# Designing a minibinder for a Paenibacillus copper amine oxidase domain-containing protein

Target sequence: MITFKKIMQIIGLSVLVTGVAHSPAPAAAASGSTQSAQLPAIHIYLNNSPINTSAGGATLMNGTVMLSLDKLYVSGATISYDEHTRMITINNLLTTGSMKIGSRIATVNGKQITYSAAFQQVNKQLYIPLRFVNDAIGGTMDWNAKKREAFISYPLQGIRN

Starting minibinder: SSPAAEILARYLMMYMAETKPGIRKTLRRNILLAAEEVAKGMSPRKARELREAVPEFLREQDQ

Modelled complex:
């Protein structure tokens, strides 16, 4: 934990660290009678392994399944961000996808694809369309809206024992 | 604070919470890549500090 604080100081991101430590409102806030049941979890599986989607890690925006970047990892894939282009790039095997912050349009293996929601920041969390993540890793996605479950199957090389 | 730095911070927080070895292995790789992207926008001195601190973090978390 000591080195985490050191890294945060080096990169100037004390706000993200303190936000976690001081939950403003699990809160009991305002709601009383409403809505804890209406924030049902979205369950996401990559090759049958669940992603941790707690604490707003997955949500719906305009009917689009969105994944918080802080929950985005994919075994075998490379994920990077380029400051000059403001673009996230995901590569898995022969598939590469890129998407710019603020855009609904991404490029996957040279082909433009428009998604129903933009890669965007909400409440200081960056959210990316799960369908884009699937496409960028060469996956096949199955979304069950009734059960709120997404299953992604994708090719994986070299992460096993 | 840049988006690259935000991505790195989020991966570090994920690594502290993750227990599955295969997922931790992928997170380690992504942490190193994100750290290098952040370092490219820094002075040489700060970049060196970051490049030294990130492996130390991984050692601490890996026990």
């Amino acid at each position: 934990m000591i080195t985490f604080k050191k890294i945060m100081q080096i990169i100037g991101l004390s706000v993200l660290v303190t936000g976690v430590a001081h939950s403003p409102a699990p809160a009991a806030a305002a709601s009383g009678s409403t809505q804890s049941a209406q924030l049902p979890a979205i369950h996401i599986y990559l090759n049958n392994s669940p992603i941790n989607t707690s604490a707003g890690g997955a949500t719906l925006m305009n009917g689009t399944v969105m994944l918080s970047l802080d929950k985005l990892y994919v075994s075998g894939a490379t994920i990077s961000y380029d400051e000059h282009t403001r673009m996230i790039t995901i590569n898995n095997l022969l598939t590469t996808g890129s998407m710019k912050i603020g855009s609904r349009i991404a490029t996957v293996n040279g082909k433009q694809i428009t998604y129903s929601a933009a890669f965007q920041q909400v409440n200081k969390q960056l959210y990316i369309p799960l369908r884009f993540v699937n496409d960028a890793i060469g996956g096949t996605m199955d979304w069950n809206a009734k059960k709120r479950e997404a299953f992604i199957s994708y090719p994986l090389q070299g992460i096993r024992n | 604070s840049s988006p690259a730095a935000e991505i790195l911070a989020r991966y570090l927080m994920m690594y502290m919470a993750e227990t599955k070895p295969g997922i931790r292995k992928t997170l380690r790789r992504n942490i190193l890549l994100a750290a290098e992207e952040v370092a490219k926008g820094m002075s040489p001195r700060k970049a060196r500090e970051l490049r030294e601190a990130v492996p130390e973090f991984l050692r601490e978390q890996d026990q």

All structures and outcomes here are computed predictions, not measurements, and real binding may differ.

## 1. L50R and E60R

Together, L50R and E60R are predicted to make the binder bind worse. In the binder's third helix, Leu50 rests against target Ile10 and Ile11, while Glu60 hydrogen-bonds to target Thr3 and the backbone of Met1. The candidate has no reliable placement on the target. A charge among isoleucines or the loss of a hydrogen-bond acceptor could each be responsible. The starting design remains the running best.

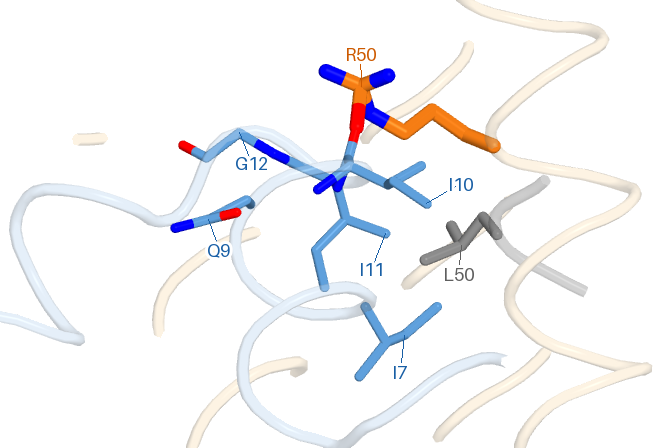
L50R near target Ile7, Ile10 and Ile11, with the old side chain gray, the new one orange and the target's residues blue. In every panel, a dashed line is a polar contact in that particular model; only those that persist from model to model count as bonds in the text.

## 2. L50Q and E60P

L50Q with E60P appears to impair predicted binding. Again the model cannot settle on a pose. Glutamine is neutral but still polar beside the target's isoleucines, and proline removes the binder's Glu60 carboxylate while probably straining the helix. Either could matter, and neither is kept.

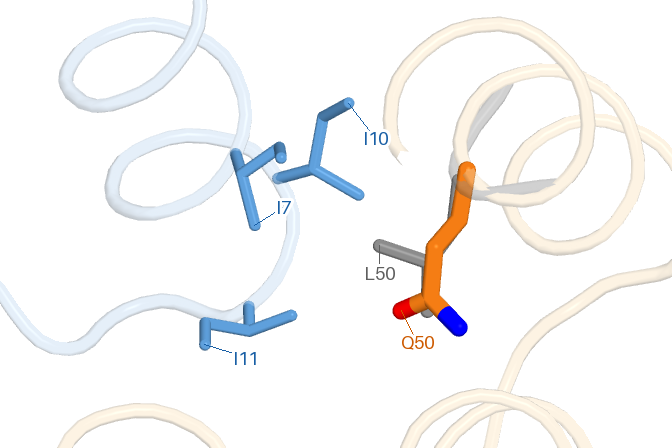
L50Q, overlaid on the earlier pose, beside target Ile7, Ile10 and Ile11.

## 3. L33I

Following L33I, the target is expected to be bound about as well as by the running best. Leu33, in the binder's second helix, leans on target Thr78, whereas isoleucine finds no lasting partner. The binder repositions and loses its Glu60 hydrogen bond to the target's Met1 backbone. These losses do not explain the even result, and leucine stays.

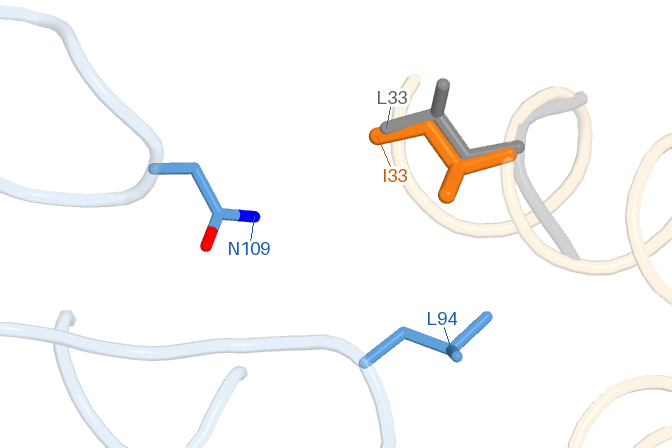
L33I near target Leu94 and Asn109, with the earlier binder overlaid on this candidate's pose.

## 4. A5G and R10K

A5G and R10K, both in the binder's first helix, make little difference to predicted binding. Ala5 sits against target Ile11, which glycine only grazes. Lys10 stays against target Asp70, as arginine does, and hydrogen-bonds to its backbone. A long, positive side chain plausibly suits this acidic neighbor in either form. The running best is unchanged.

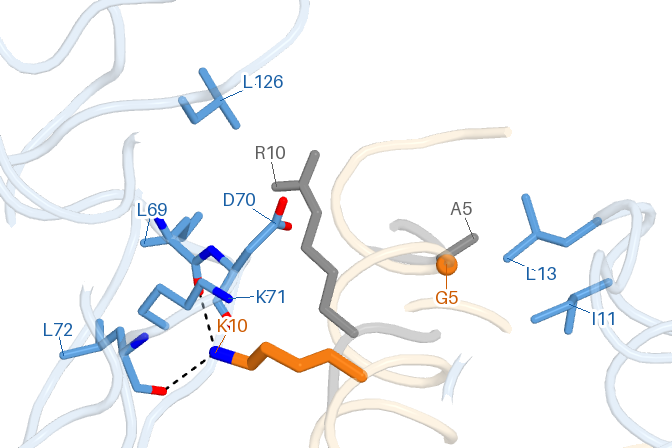
A5G and R10K with target residues including Ile11, Leu13 and Asp70.

## 5. R29Q and E49L

R29Q with E49L appears to have no real effect on modelled binding. In the binder's second helix, Gln29 gives up arginine's hydrogen bond to the backbone of target Gly76. In the third, Leu49 lies against target Ile10, which glutamate hardly reaches. With other contacts also coming and going, gains and losses may cancel. Neither substitution is carried forward.

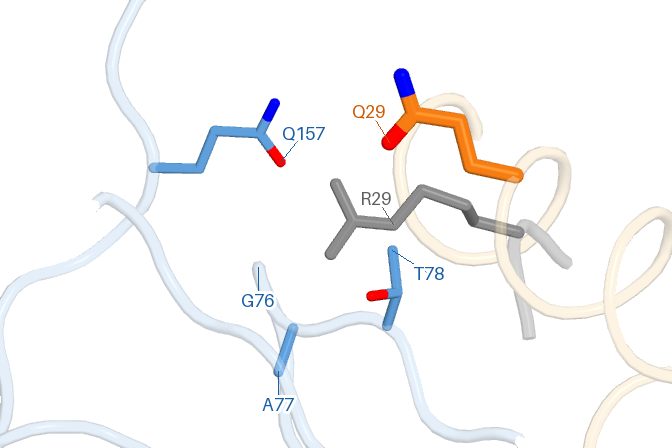
R29Q near target Gly76, Ala77 and Thr78.

## 6. I7M and M13D

Following I7M and M13D, the target is predicted to be bound better than by the running best. Both lie in the binder's first helix. Ile7 contacts target Leu69, while the longer, more flexible methionine reaches Ile79 on a target strand. Binder position 13 touches target Phe4 before and after.

The binder's second helix also gains hydrogen bonds, from Thr26, Asn30 and Glu37 to the backbone of target Gly76, Ile79 and Glu83 respectively. Closer seating along this stretch may explain the gain, though the Asn30 and Glu37 bonds also form in candidate 5 without a net benefit. Neither substitution can be credited alone, and both enter the new running best.

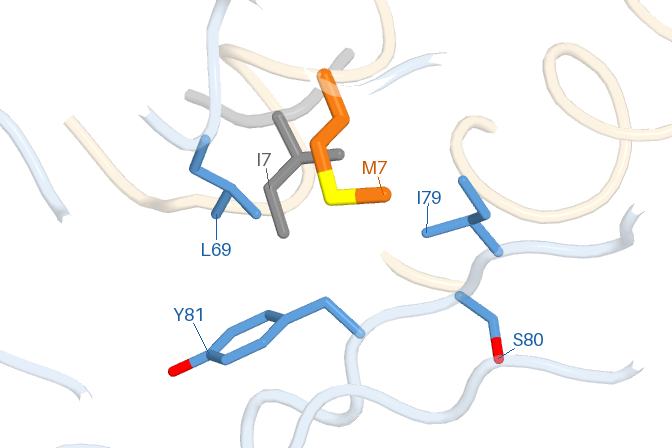
I7M among target Leu69, Ile79, Ser80 and Tyr81.

## 7. L8K and D13T

L8K and D13T make the binder bind far worse in the prediction. Binder Leu8 meets target Ile11 and binder Asp13 meets target Phe4, but the candidate has no dependable pose. Position 13 has accommodated both methionine and aspartate, so a charged lysine in leucine's hydrophobic contact is the likelier cause, although the pair is not separated. Both are dropped.

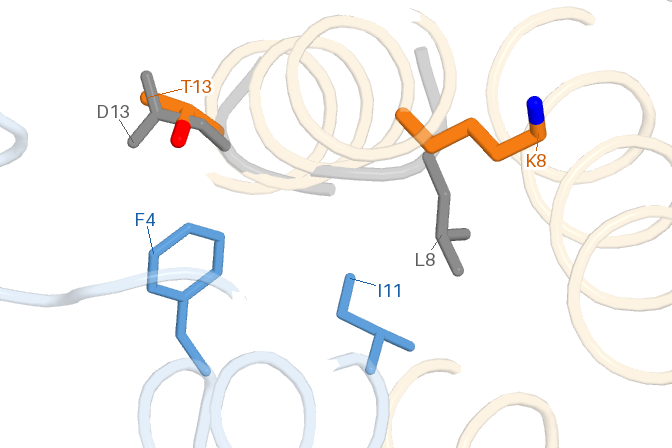
L8K and D13T, overlaid on the earlier pose, with target Phe4 and Ile11.

## 8. S2L

S2L appears to impair predicted binding severely. Ser2, in the loop just before the binder's first helix, hydrogen-bonds to target Glu83. With leucine, the complex becomes uncertain. Leucine has no hydroxyl to offer the glutamate and is poor at capping a helix, so this site probably needs a small polar residue. Serine stays.

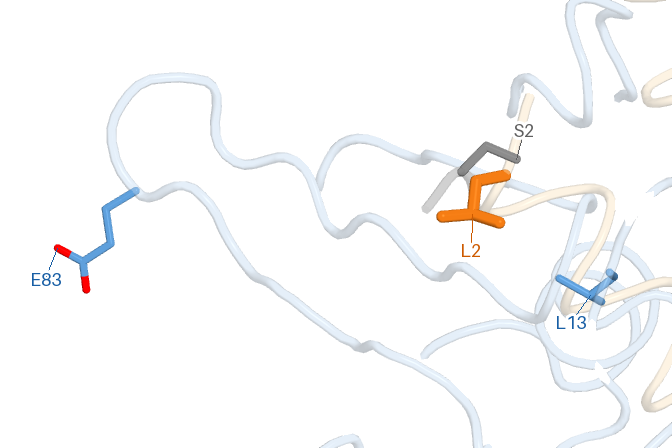
S2L beside target Leu13 and Glu83.

## 9. R10Q and L58F

Following R10Q and L58F, the target is expected to be bound about as well as by the running best. Binder Arg10 forms a salt bridge and a backbone hydrogen bond with target Asp70. The candidate docks differently, with Gln10 against target Pro155, Leu156 and Ile159 and hydrogen-bonded to the Leu156 backbone. The binder's Ser2 bond to target Glu83 is lost, and position 58, in its third helix, makes no consistent contact as either residue.

Because the pose differs, this says little about whether glutamine could serve beside target Asp70. Neither substitution is kept.

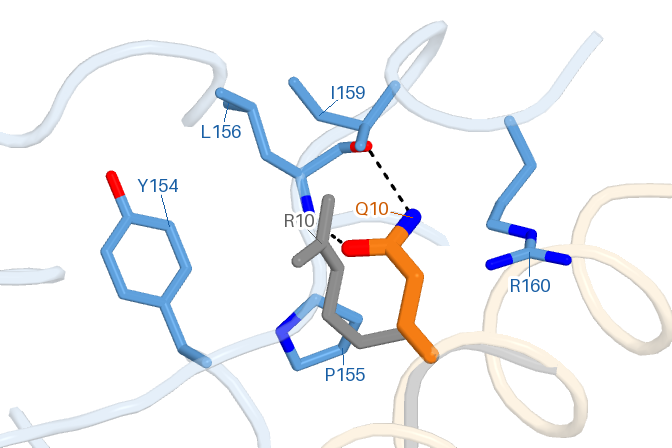
R10Q near target Pro155, Leu156 and Ile159, with the earlier binder overlaid on this candidate's pose.

## 10. R10I

R10I makes the binder's predicted binding much weaker. The interactions of binder Arg10 with target Asp70 give way to no trustworthy pose at all. Arginine, lysine and glutamine can all donate hydrogen bonds from a long side chain, and the short, branched isoleucine cannot, which may explain the difference. Arginine stays.

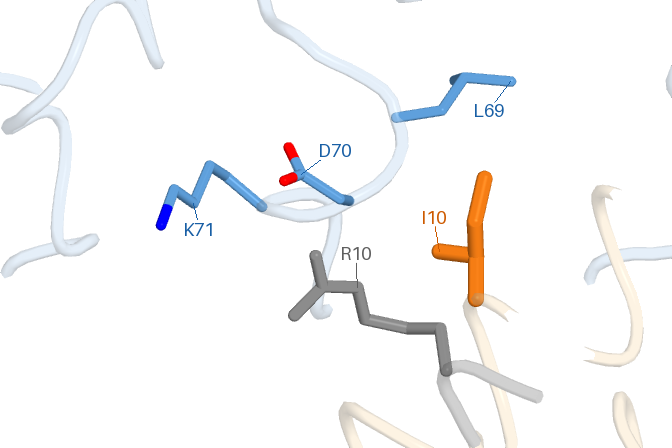
R10I beside target Leu69, Asp70 and Lys71.

## 11. P3I

P3I appears to improve predicted binding greatly. At the start of the binder's first helix, Pro3 lies against target Tyr81 and Leu126. Isoleucine keeps both contacts and adds a hydrogen bond from its own backbone to target Glu83. Proline lacks the amide hydrogen for this, so freeing that backbone donor while staying hydrophobic probably contributes.

Binder Arg10 also gains hydrogen bonds to the backbone of target Leu69 and Leu72, while binder Glu49 loses a salt bridge with target Lys6. This candidate becomes the running best.

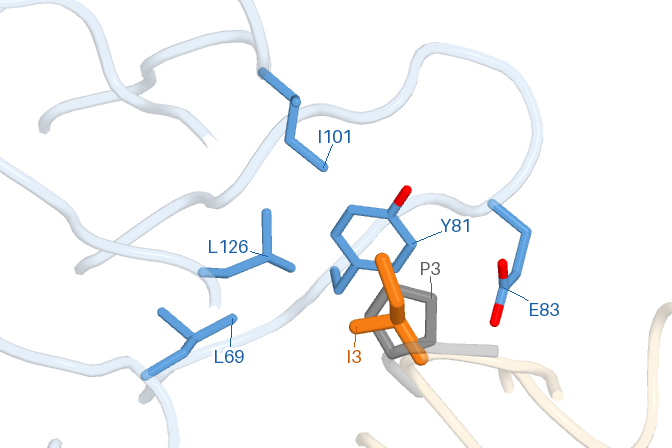
P3I with target Leu69, Tyr81, Glu83 and Leu126.

## 12. I3P and R10E

Following I3P and R10E, the target is predicted to be bound far worse than by the running best. No convincing pose emerges. Proline takes away the binder's backbone bond to target Glu83, but candidate 6 docks with proline and differs from this one only at position 10. That points to glutamate, which cannot donate hydrogen bonds to the backbone of target Leu69, Asp70 and Leu72 and would repel Asp70. Both substitutions are discarded.

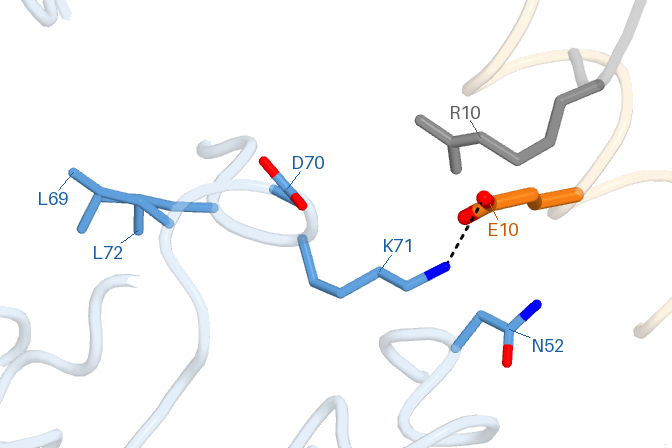
R10E near target Leu69, Asp70, Lys71 and Leu72.

## 13. I3L and F57I

I3L and F57I make the binder bind far worse, according to the model. Binder Leu3 keeps isoleucine's contacts with target Tyr81, Leu126 and Glu83 and adds Leu69. In the binder's third helix, Ile57 touches target Thr3, Phe4 and Ile7, just as phenylalanine does. The contacts do not explain the drop. Side-chain shape or the lost aromatic ring may matter, but neither substitution is isolated, and neither is kept.

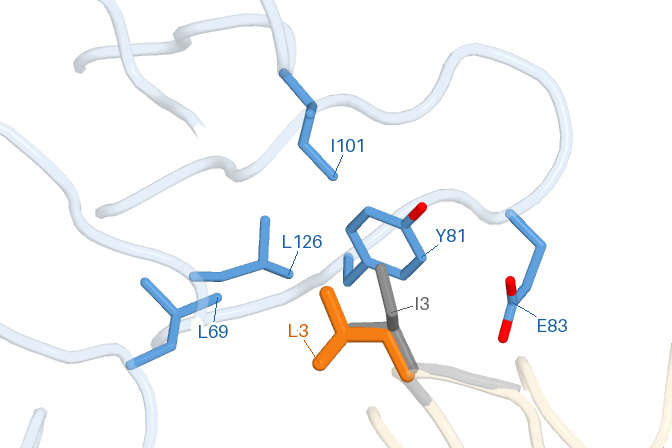
I3L with target Leu69, Tyr81, Glu83 and Leu126.

## 14. A9F

A9F appears to impair modelled binding. Ala9, in the binder's first helix, touches target Met8, and phenylalanine extends to Phe4, Ile7 and Ile11 as well. However, binder Leu8, Ala53 and Glu56 lose their contacts with target Ile11, Ile7 and Thr3 respectively. The ring may crowd the target's helix and displace its existing partners, so touching more residues need not mean a better fit. Alanine stays.

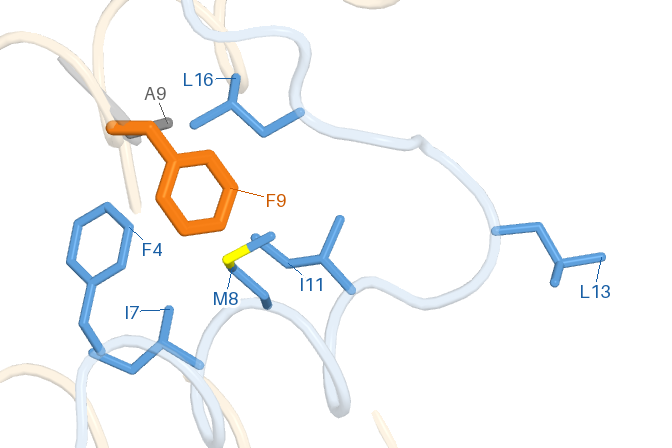
A9F against target Phe4, Ile7, Met8 and Ile11.

## 15. D13M and K46R

Following D13M and K46R, the target is expected to be bound about as well as by the running best. Binder Met13 rests on target Phe4, which aspartate now only brushes. In the binder's third helix, Arg46 hydrogen-bonds to the backbone of target Ile10, where lysine makes only glancing contact. Losses elsewhere, including binder Arg10's bond to target Leu72, may offset these gains. The running best stands.

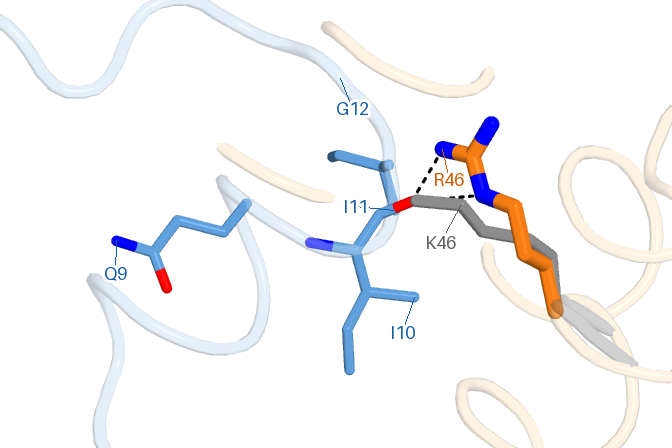
K46R near target Gln9, Ile10, Ile11 and Gly12.

## 16. E56R

E56R leaves the binder's predicted binding essentially unchanged. In the binder's third helix, Glu56 lies against target Thr3, and arginine lies against Ile2 instead. Binder Glu60 loses its hydrogen bond to target Thr3, while binder Lys46 gains one to the target's Ile10 backbone. Tolerance of a charge reversal suggests that charge matters little at position 56. The substitution is not kept.

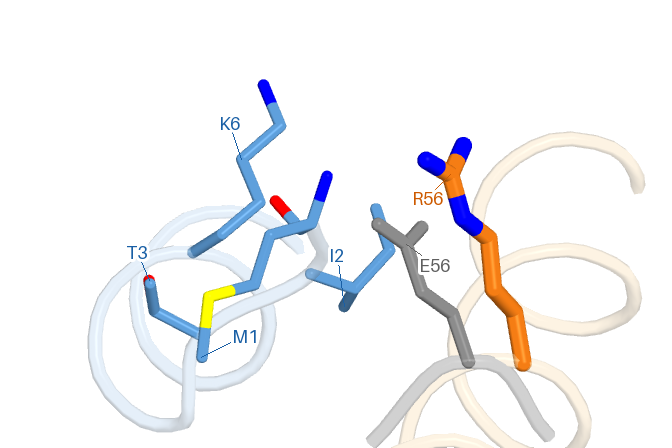
E56R near target Met1, Ile2, Thr3 and Lys6.

## The best design

Candidate 11 is the best overall. It carries P3I, I7M and M13D, has a confidently modelled interface, and is predicted to bind far better than the starting design.

Final sequence: SSIAAEMLARYLDMYMAETKPGIRKTLRRNILLAAEEVAKGMSPRKARELREAVPEFLREQDQ

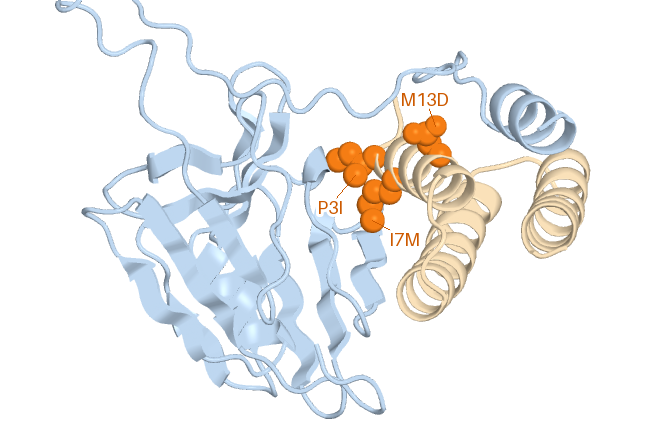
The final complex, with the target pale blue, the binder pale orange and side chains that differ from the start as orange spheres.

## What this target wants from a binder

The predictions favor pairing target Glu83 with a small polar residue at binder position 2 and a free backbone amide at position 3, where isoleucine also covers target Tyr81 and Leu126. They favor a long hydrogen-bond donor at binder position 10, arginine or lysine, for target Asp70 and the nearby backbone. In the best model, binder Met7 lies along target Ile79 to Tyr81, and binder Thr26, Asn30 and Glu37 bond to the target's backbone, though none of these is tested alone.

Against the target's hydrophobic helix, from Phe4 to Ile11, the predictions favor a small residue at binder position 9. They also favor keeping binder Leu8, Leu50 and Phe57, along with Glu60 for target Thr3, but that evidence comes from paired substitutions. Binder positions 13, 33 and 56 look more tolerant.

The predictions argue against leucine at binder position 2, proline at 3, a bulky ring at 9, isoleucine or glutamate at 10 and, less certainly, polar or charged side chains at 8 and 50.